Biochemist: The target is acetolactate synthase from a Nitrososphaerales archaeon, possibly just one domain. Where does our nanobody sit?

Structural biologist: On several strands, their neighbouring loops and a little of one helix. Every structure and binding verdict here is computed, not measured.

Biochemist: The target sequence is MAVTQISVFVENKPGRFAEISTRLERAKVKTLAFCIADAGDFGIIRLVVNRPELATKALKGFAESSIHVIATSITKKFSVSKIAVLLRSKKINIDYAYTSTKPIGGNPTLILRVDDIARTEKALKEKGAKVLVQEDLS

The starting nanobody is QVKLEESGGGLVQAGGSLRLSCAASGSTSSLYSMGWFRQAPGKEREFVADIRFEGGITYYADSVKGRFTIYRDNYKNTVYLQMNSLKPEDTAVYYCNAVDNKREKLYWGQGTQVTVSS

Modelled complex:
Amino acid sequence: MAVTQISVFVENKPGRFAEISTRLERAKVKTLAFCIADAGDFGIIRLVVNRPELATKALKGFAESSIHVIATSITKKFSVSKIAVLLRSKKINIDYAYTSTKPIGGNPTLILRVDDIARTEKALKEKGAKVLVQEDLS
Amino acid sequence: QVKLEESGGGLVQAGGSLRLSCAASGSTSSLYSMGWFRQAPGKEREFVADIRFEGGITYYADSVKGRFTIYRDNYKNTVYLQMNSLKPEDTAVYYCNAVDNKREKLYWGQGTQVTVSS
């Protein structure tokens, strides 16, 4: 199953990330990657977690949504620049990217929001890059 | 661009019922969910109920479970909140929201007042 990102929409007030992080910790949900974006009128906390259904339950009370993202391993053969060049060659737009907080399966992991998950997975796999699935994030 | 129009608020005696409506218009094809939050005077806005369009999965705040029901009209982009067994504590401005996961956008209505008298 493709990797799930949870996007949590928060007021631009101090303490919202602390509250979200605490709820996830209490629910025994591991955050494997995150980023915080400023959307002007509100903030977006983007989360890749090991148990997205538990995360959704723990975050009841926030406006949130889920999307699929690409998670691909950063290795000597597949550096960030090599991944970016490959996707450019396939005319795949990267809306945004961030990295895992710790290695997953021994490697740092690049999280990519793209317009076409299937085409991006195919492009990466054809070159031998490792593309993670949600089950890899246990 | 999504526009949300709430209706159905008003004054009701404790134990009574109201049905709120929220109609979504505009670029609605990628809406992920619609739902309701409420805000009483001097309090933070709090979650009430949510419905996910895929699968029709519903979520409720503990304070309203068993009394409130969220549902949608499949032929309209309209979500309803049936509020039964109303209590004075339910008095608040009720805000409809919608989430567009593709665009990562959150939309709010202007709110409708619900007042529950004892």
């Amino acid at each position: 199953m493709a990797v799930t990102q949870i996007s949590v929409f928060v007021e631009n007030k101090p303490g919202r990330f602390a509250e979200i992080s605490t709820r996830l910790e209490r629910a025994k949900v591991k955050t494997l990657a995150f980023c915080i974006a400023d959307a002007g009128d509100f903030g977006i906390i983007r989360l890749v977690v090991n148990r997205p259904e538990l995360a959704t339950k723990a975050l009841k009370g926030f406006a949130e949504s889920s999307i699929h993202v690409i998670a691909t391993s950063i290795t000597k053969k597949f550096s960030v620049s090599k991944i970016a060049v490959l996707l450019r060659s396939k005319k795949i737009n990267i809306d945004y990217a961030y990295t895992s907080t710790k290695p997953i399966g021994g490697n740092p992991t690049l999280i990519l929001r793209v317009d076409d998950i299937a085409r991006t997975e195919k492009a990466l796999k054809e070159k031998g890059a490792k593309v993670l699935v949600q089950e890899d994030l246990s | 661009q999504v526009k949300l129009e709430e209706s159905g608020g008003g004054l009701v005696q404790a134990g009574g019922s109201l049905r709120l409506s929220c109609a979504a218009s505009g670029s609605t094809s990628s809406l992920y969910s619609m739902g309701w939050f409420r805000q009483a005077p001097g309090k933070e806005r709090e979650f009430v109920a949510d419905i996910r369009f895929e699968g029709g999965i519903t979520y409720y705040a503990d304070s309203v479970k068993g009394r409130f029901t969220i549902y949608r009209d499949n032929y309209k982009n309209t979500v309803y909140l049936q509020m039964n067994s109303l209590k004075p504590e339910d008095t608040a401005v009720y805000y409809c929201n919608a989430v567009d996961n593709k665009r990562e956008k959150l939309y709010w209505g202007q709110g409708t007042q619900v007042t529950v008298s004892s």

Structural biologist: Numbering is sequential along each chain, with no antibody scheme. Edited residues are the binder's, and their partners are the target's. Each trial is compared with the incumbent, the best design so far.

Biochemist: Tyr32 in CDR1 rests against Ser65. Does p.Tyr32Leu help, hurt or do neither?

Structural biologist: It hurts badly in the prediction, leaving no reliable docking. Leucine may lack the reach and flat face of the ring.

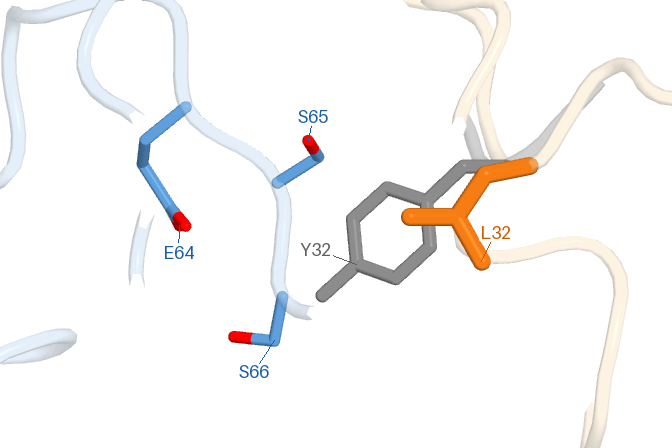
The p.Tyr32Leu edit near Glu64, Ser65 and Ser66, with old side chains gray, new ones orange and target residues blue. These views use one predicted model apiece and draw its polar contacts as dashes; the description keeps to bonds found in a majority of the models.

Biochemist: Asn101 in CDR3 hydrogen-bonds to the Ser66 backbone and touches Ile67. What's the likely effect of p.Asn101Met?

Structural biologist: Likely a large loss, with the placement uncertain. Methionine has no amide, which probably costs that hydrogen bond.

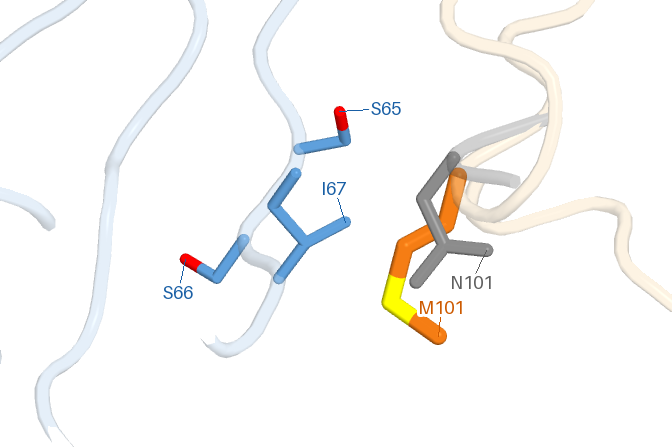
The p.Asn101Met edit beside target Ser65, Ser66 and Ile67.

Biochemist: Tyr59 in CDR2 lies against Thr56 and Lys60, while Lys105 in CDR3 grazes Phe9. How does p.Tyr59Phe/p.Lys105Ile affect binding strength?

Structural biologist: Predicted strength barely changes. Ile105 meets Phe42, but Phe59 has no stable partner and binder Asn101 leaves Ile67. Gains and losses may cancel.

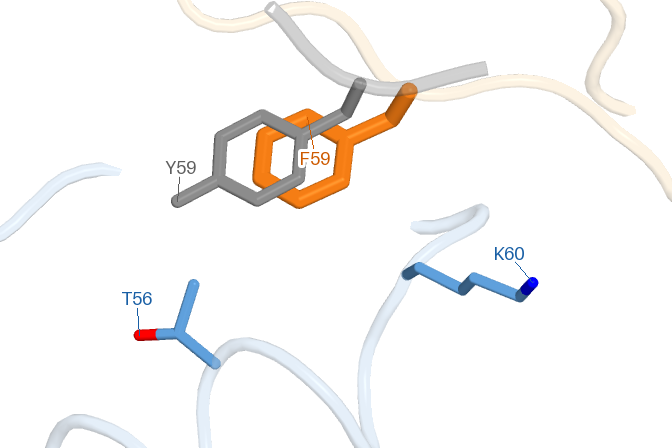
The p.Tyr59Phe edit with target Thr56 and Lys60.

Biochemist: Back to Tyr32, against Ser65. Can you help me understand what p.Tyr32Val does to recognition?

Structural biologist: Predicted recognition suffers, and no dependable pose emerges. Again, an aliphatic side chain seems a poor substitute for tyrosine.

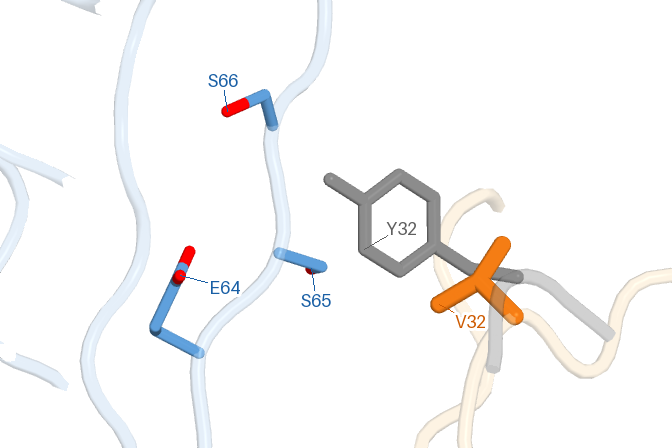
The p.Tyr32Val edit near target Glu64, Ser65 and Ser66.

Biochemist: Leu106 in CDR3 contacts Phe9 and Ala63. How do you rate p.Leu106Ile?

Structural biologist: It helps in the model and becomes the incumbent. Ile106 keeps Phe9 and trades Ala63 for Phe42. Branching nearer the backbone may suit these two hydrophobic rings.

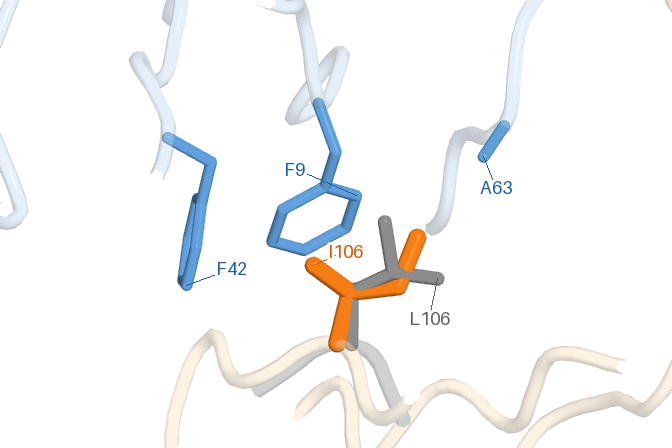
The p.Leu106Ile edit among target Phe9, Phe42 and Ala63.

Biochemist: Tyr32 touches Ser65. Glu104 in CDR3 hydrogen-bonds to Gln5, Ser7 and Tyr96 and forms salt bridges with Arg46 and Arg113. What should p.Tyr32Arg/p.Glu104Arg do?

Structural biologist: Likely a large loss, without a credible pose. A positive charge facing two arginines should be repelled, though losing Tyr32 could also be responsible.

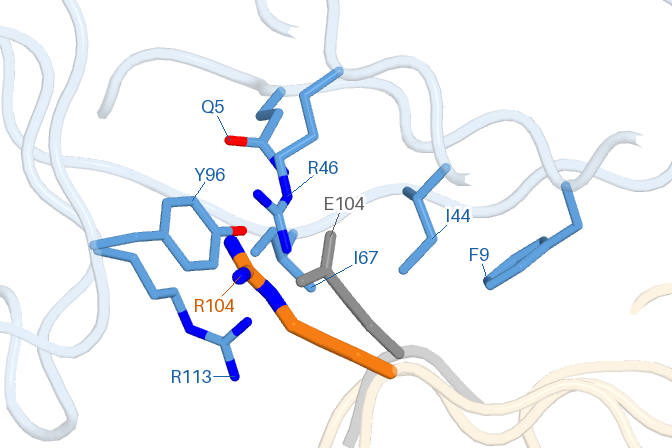
The p.Glu104Arg edit, overlaid on the earlier pose, near target Arg46, Tyr96 and Arg113.

Biochemist: Lys102 in CDR3 makes a backbone hydrogen bond with Arg113, Glu104 has its polar network, and Ile106 touches both phenylalanines. What's the impact of p.Lys102Trp/p.Glu104Gln/p.Ile106Tyr?

Structural biologist: Predicted binding strength drops sharply, and the docking is unresolved. Lost charge at 104 or crowding by the new rings could explain it.

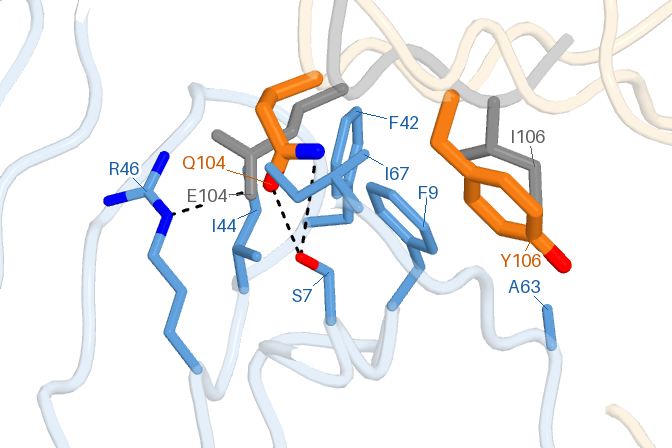
The p.Glu104Gln/p.Ile106Tyr edits near target Phe9, Phe42 and Arg46.

Biochemist: Asn101 contacts Ser66 and Ile67, while Lys105 brushes Phe9 and Phe42. I wonder how p.Asn101Gln/p.Lys105Arg affects recognition.

Structural biologist: Modelled recognition improves, giving a new incumbent. Gln101 keeps an amide and the Ser66 backbone bond. Arg105 pairs with Asp41 and lies against Phe42, plausibly suiting its flat, charged tip. Binder Phe37 loses touch with Phe62 and Ala63. Neither edit can take sole credit.

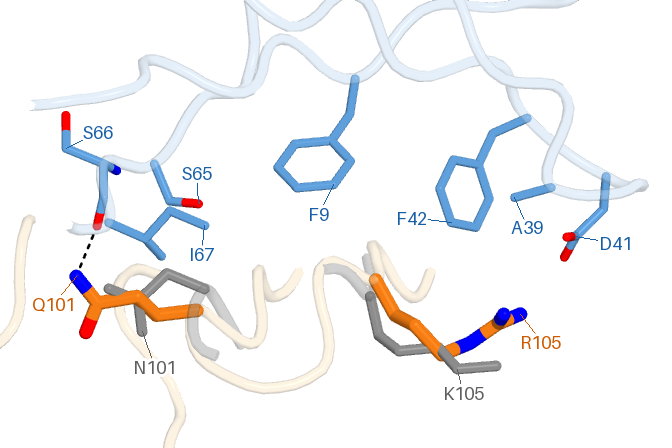
The p.Asn101Gln/p.Lys105Arg edits with target Asp41, Phe42, Ser66 and Ile67.

Biochemist: Ile106 still sits against Phe9 and Phe42. Is reverting it, p.Ile106Leu, helpful, harmful or neutral?

Structural biologist: Harmful, by prediction. Leucine touches the same two rings, so the partners don't explain it; isoleucine's shape may simply fit better.

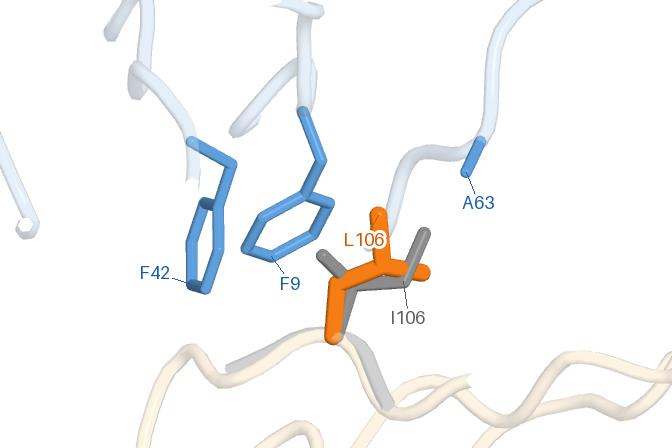
The p.Ile106Leu edit among target Phe9, Phe42 and Ala63.

Biochemist: Leu31 in CDR1 has no regular partner, Arg105 holds Asp41 and Phe42, and Ile106 meets both rings. What's the likely effect of p.Leu31Ile/p.Arg105Lys/p.Ile106Thr?

Structural biologist: Likely a large loss. Ile31 stays unengaged, and Lys105 keeps Phe42 but loses the salt bridge. Thr106 touches both rings but is smaller and more polar. Either CDR3 edit could contribute.

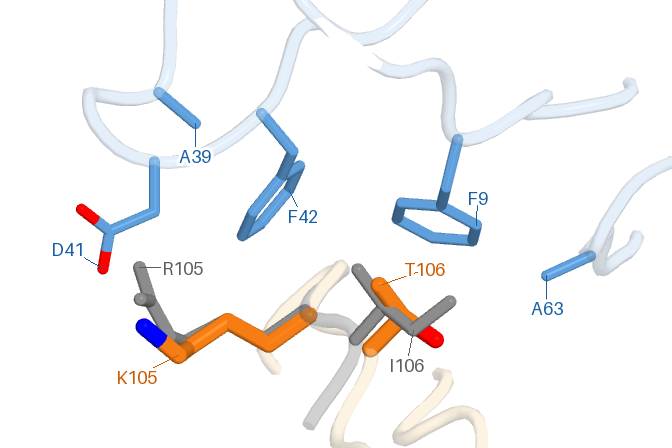
The p.Arg105Lys/p.Ile106Thr edits near target Phe9, Asp41 and Phe42.

Biochemist: Glu104 bridges Arg46 and Arg113, with its hydrogen bonds alongside. What's the impact of p.Glu104Thr alone?

Structural biologist: Computed binding strength falls steeply, with no trustworthy pose. Short, neutral threonine presumably cannot sustain that network.

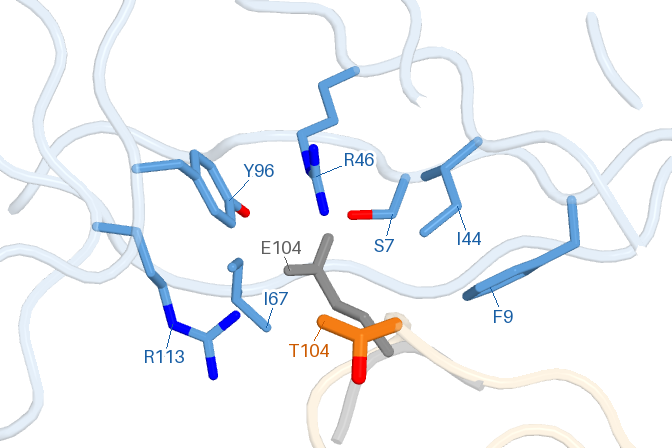
The p.Glu104Thr edit, overlaid on the earlier pose, near target Ser7, Arg46, Tyr96 and Arg113.

Biochemist: Ser33 in CDR1 skims Glu64, Val99 in CDR3 touches Phe9, and Lys102 bonds to Arg113. What happens to recognition with p.Ser33Thr/p.Val99Ile/p.Lys102Tyr?

Structural biologist: It looks essentially the same in the model. Thr33 makes no lasting contact, while Ile99 adds Ala63 and Glu64. Tyr102 keeps the backbone bond, which probably needs no particular side chain.

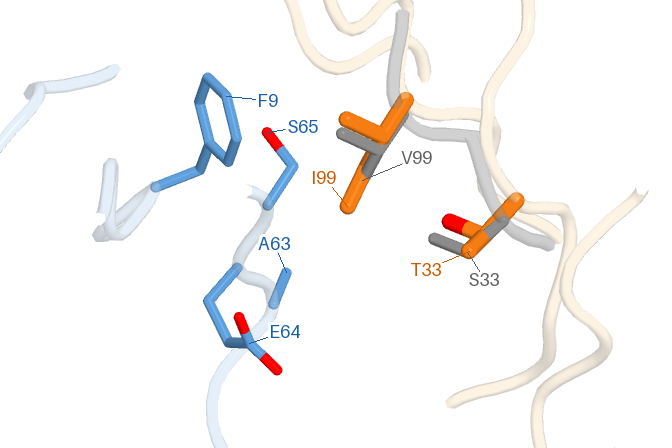
The p.Ser33Thr/p.Val99Ile edits near target Phe9, Ala63 and Glu64.

Biochemist: Tyr32 now touches Glu64 and Ser65, Val99 meets Phe9, and Arg105 holds Asp41 and Phe42. Your rating for p.Tyr32Leu/p.Val99Ser/p.Arg105Lys?

Structural biologist: It's predicted to hurt greatly, and placement is unreliable. Leu32 was already damaging alone, so this says little about the other edits.

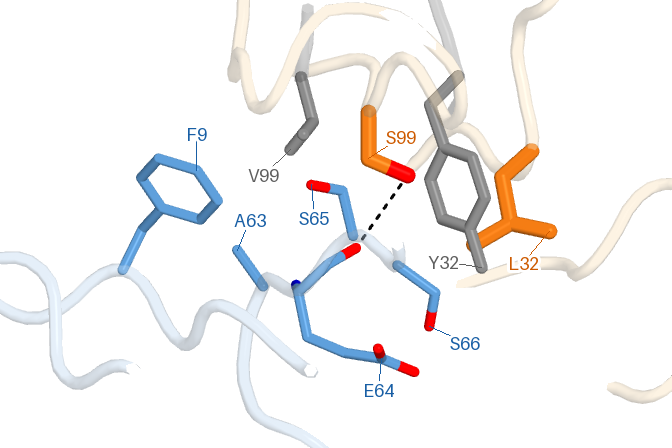
The p.Tyr32Leu/p.Val99Ser edits near target Phe9, Glu64 and Ser65.

Biochemist: Leu31 remains unpartnered, and Lys102 has its backbone bond with Arg113. What do you expect from p.Leu31Ile/p.Lys102Arg?

Structural biologist: Likely no real change. Ile31 finds no partner and Arg102 preserves the bond, suggesting that neither side chain contributes much.

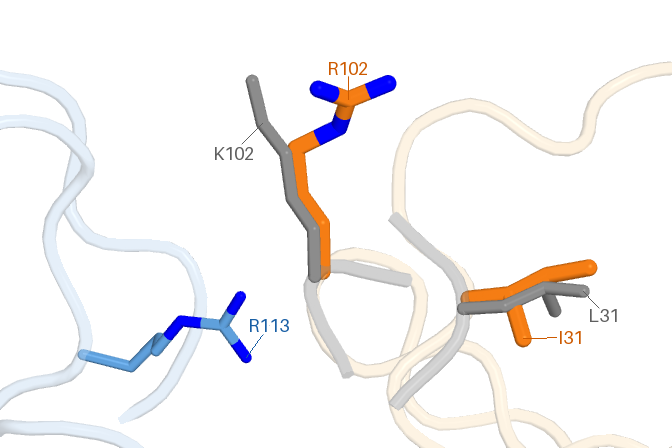
The p.Leu31Ile/p.Lys102Arg edits, shown with target Arg113.

Biochemist: Glu104 pairs with Arg46 and Arg113, and Arg105 with Asp41. How does p.Glu104Asn/p.Arg105Ala affect binding strength?

Structural biologist: Predicted strength decreases greatly, leaving no convincing docking. Removing both charges presumably forfeits all those salt bridges.

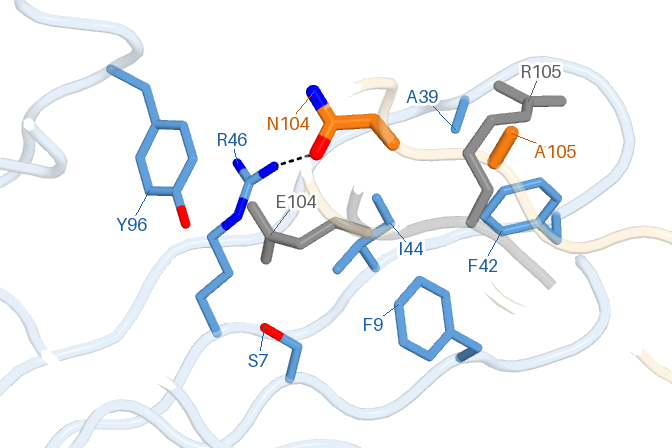
The p.Glu104Asn/p.Arg105Ala edits near target Phe42, Arg46 and Tyr96.

Biochemist: Starting from those same salt bridges, I wonder what p.Glu104Gln/p.Arg105His does to recognition.

Structural biologist: Modelled recognition suffers severely, with the pose in doubt. Glutamine keeps glutamate's length, which points to charge mattering, but the shorter, mostly neutral histidine may share the blame.

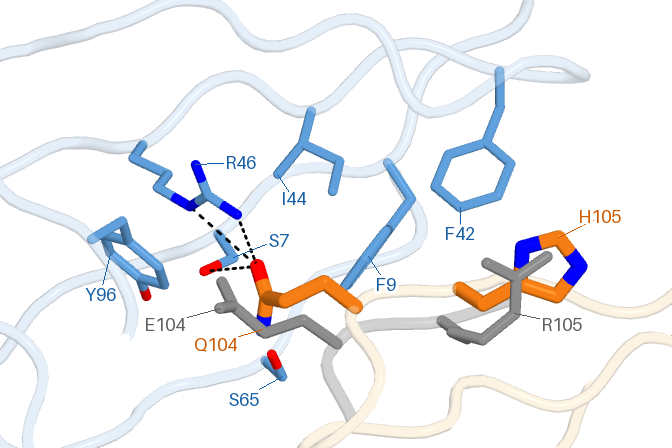
The p.Glu104Gln/p.Arg105His edits near target Ser7, Phe42 and Arg46.

Biochemist: Val99 touches Phe9, Lys102 bonds to Arg113, and Glu104 engages both arginines. Does p.Val99Trp/p.Lys102Asp/p.Glu104Met help or hurt, or is it neutral?

Structural biologist: It hurts heavily in the prediction, and no pose is secure. Methionine cannot form salt bridges, and tryptophan may crowd Phe9. An acid at 102 apparently doesn't compensate.

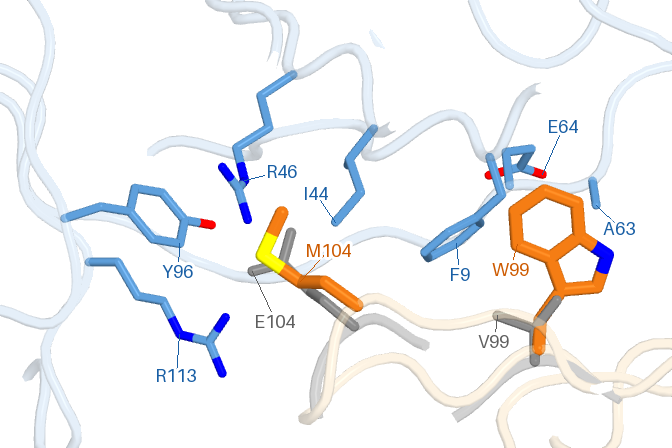
The p.Val99Trp/p.Glu104Met edits, overlaid on the earlier pose, near target Phe9, Arg46 and Arg113.

Biochemist: In the incumbent's CDR2, Arg52 and Ile57 lack stable partners, while Tyr59 rests on Lys60. What's the likely effect of p.Arg52Lys/p.Ile57Thr/p.Tyr59Gly?

Structural biologist: Likely a gain, and it becomes the incumbent. Lys52 forms a salt bridge with Glu64, while Thr57 and Gly59 make no consistent contact. Binder Tyr60 regains a backbone hydrogen bond with target Lys60. Removing the ring may let the loop settle, but the edits aren't separated.

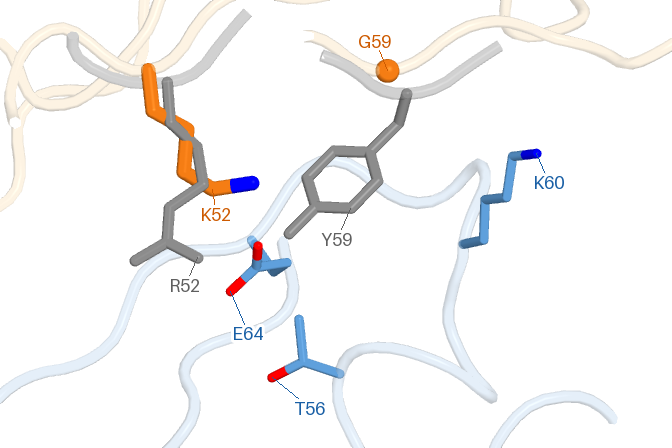
The p.Arg52Lys/p.Tyr59Gly edits with target Thr56, Lys60 and Glu64.

Biochemist: Which design is best overall?

Structural biologist: That last one, carrying p.Arg52Lys/p.Ile57Thr/p.Tyr59Gly/p.Asn101Gln/p.Lys105Arg/p.Leu106Ile. It is predicted to bind far better than the start, with moderate confidence in the interface.

Its sequence is QVKLEESGGGLVQAGGSLRLSCAASGSTSSLYSMGWFRQAPGKEREFVADIKFEGGTTGYADSVKGRFTIYRDNYKNTVYLQMNSLKPEDTAVYYCNAVDQKRERIYWGQGTQVTVSS

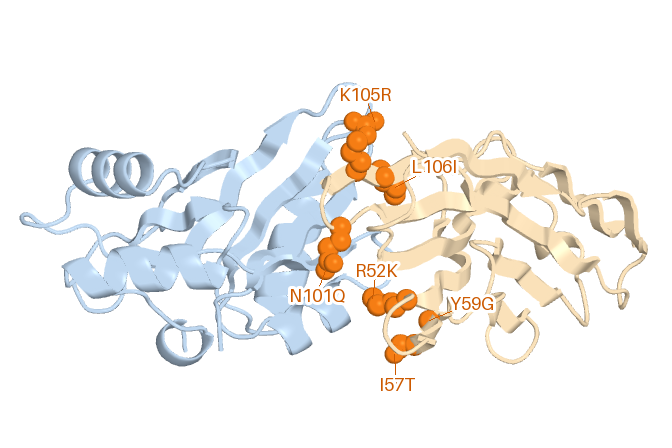
The final complex, with the target pale blue, the binder pale orange and side chains differing from the start as orange spheres.

Biochemist: So what does this target want from a binder?

Structural biologist: The predictions favor Glu104, with its charge facing target Arg46 and Arg113 and its hydrogen bonds to Gln5, Ser7 and Tyr96. They also favor Tyr32 against Ser65, an amide at 101 for the Ser66 backbone, and modest hydrophobic side chains by Phe9: valine or isoleucine at 99, and isoleucine at 106, which also reaches Phe42.

Arg105 on Phe42 and Lys52 by Glu64 look useful, though each arrived with other edits, and Arg105's bridge to Asp41 is absent from the final model. In the binder's framework, Glu44 pairs with target Arg16, Phe47 touches Gly61, and Tyr60 and Asp62 engage Lys60.

Binder positions 31, 59 and 102 appear more forgiving. The predictions argue against neutralizing or reversing the charge at 104, replacing Tyr32 with an aliphatic residue, or giving up the amide at 101.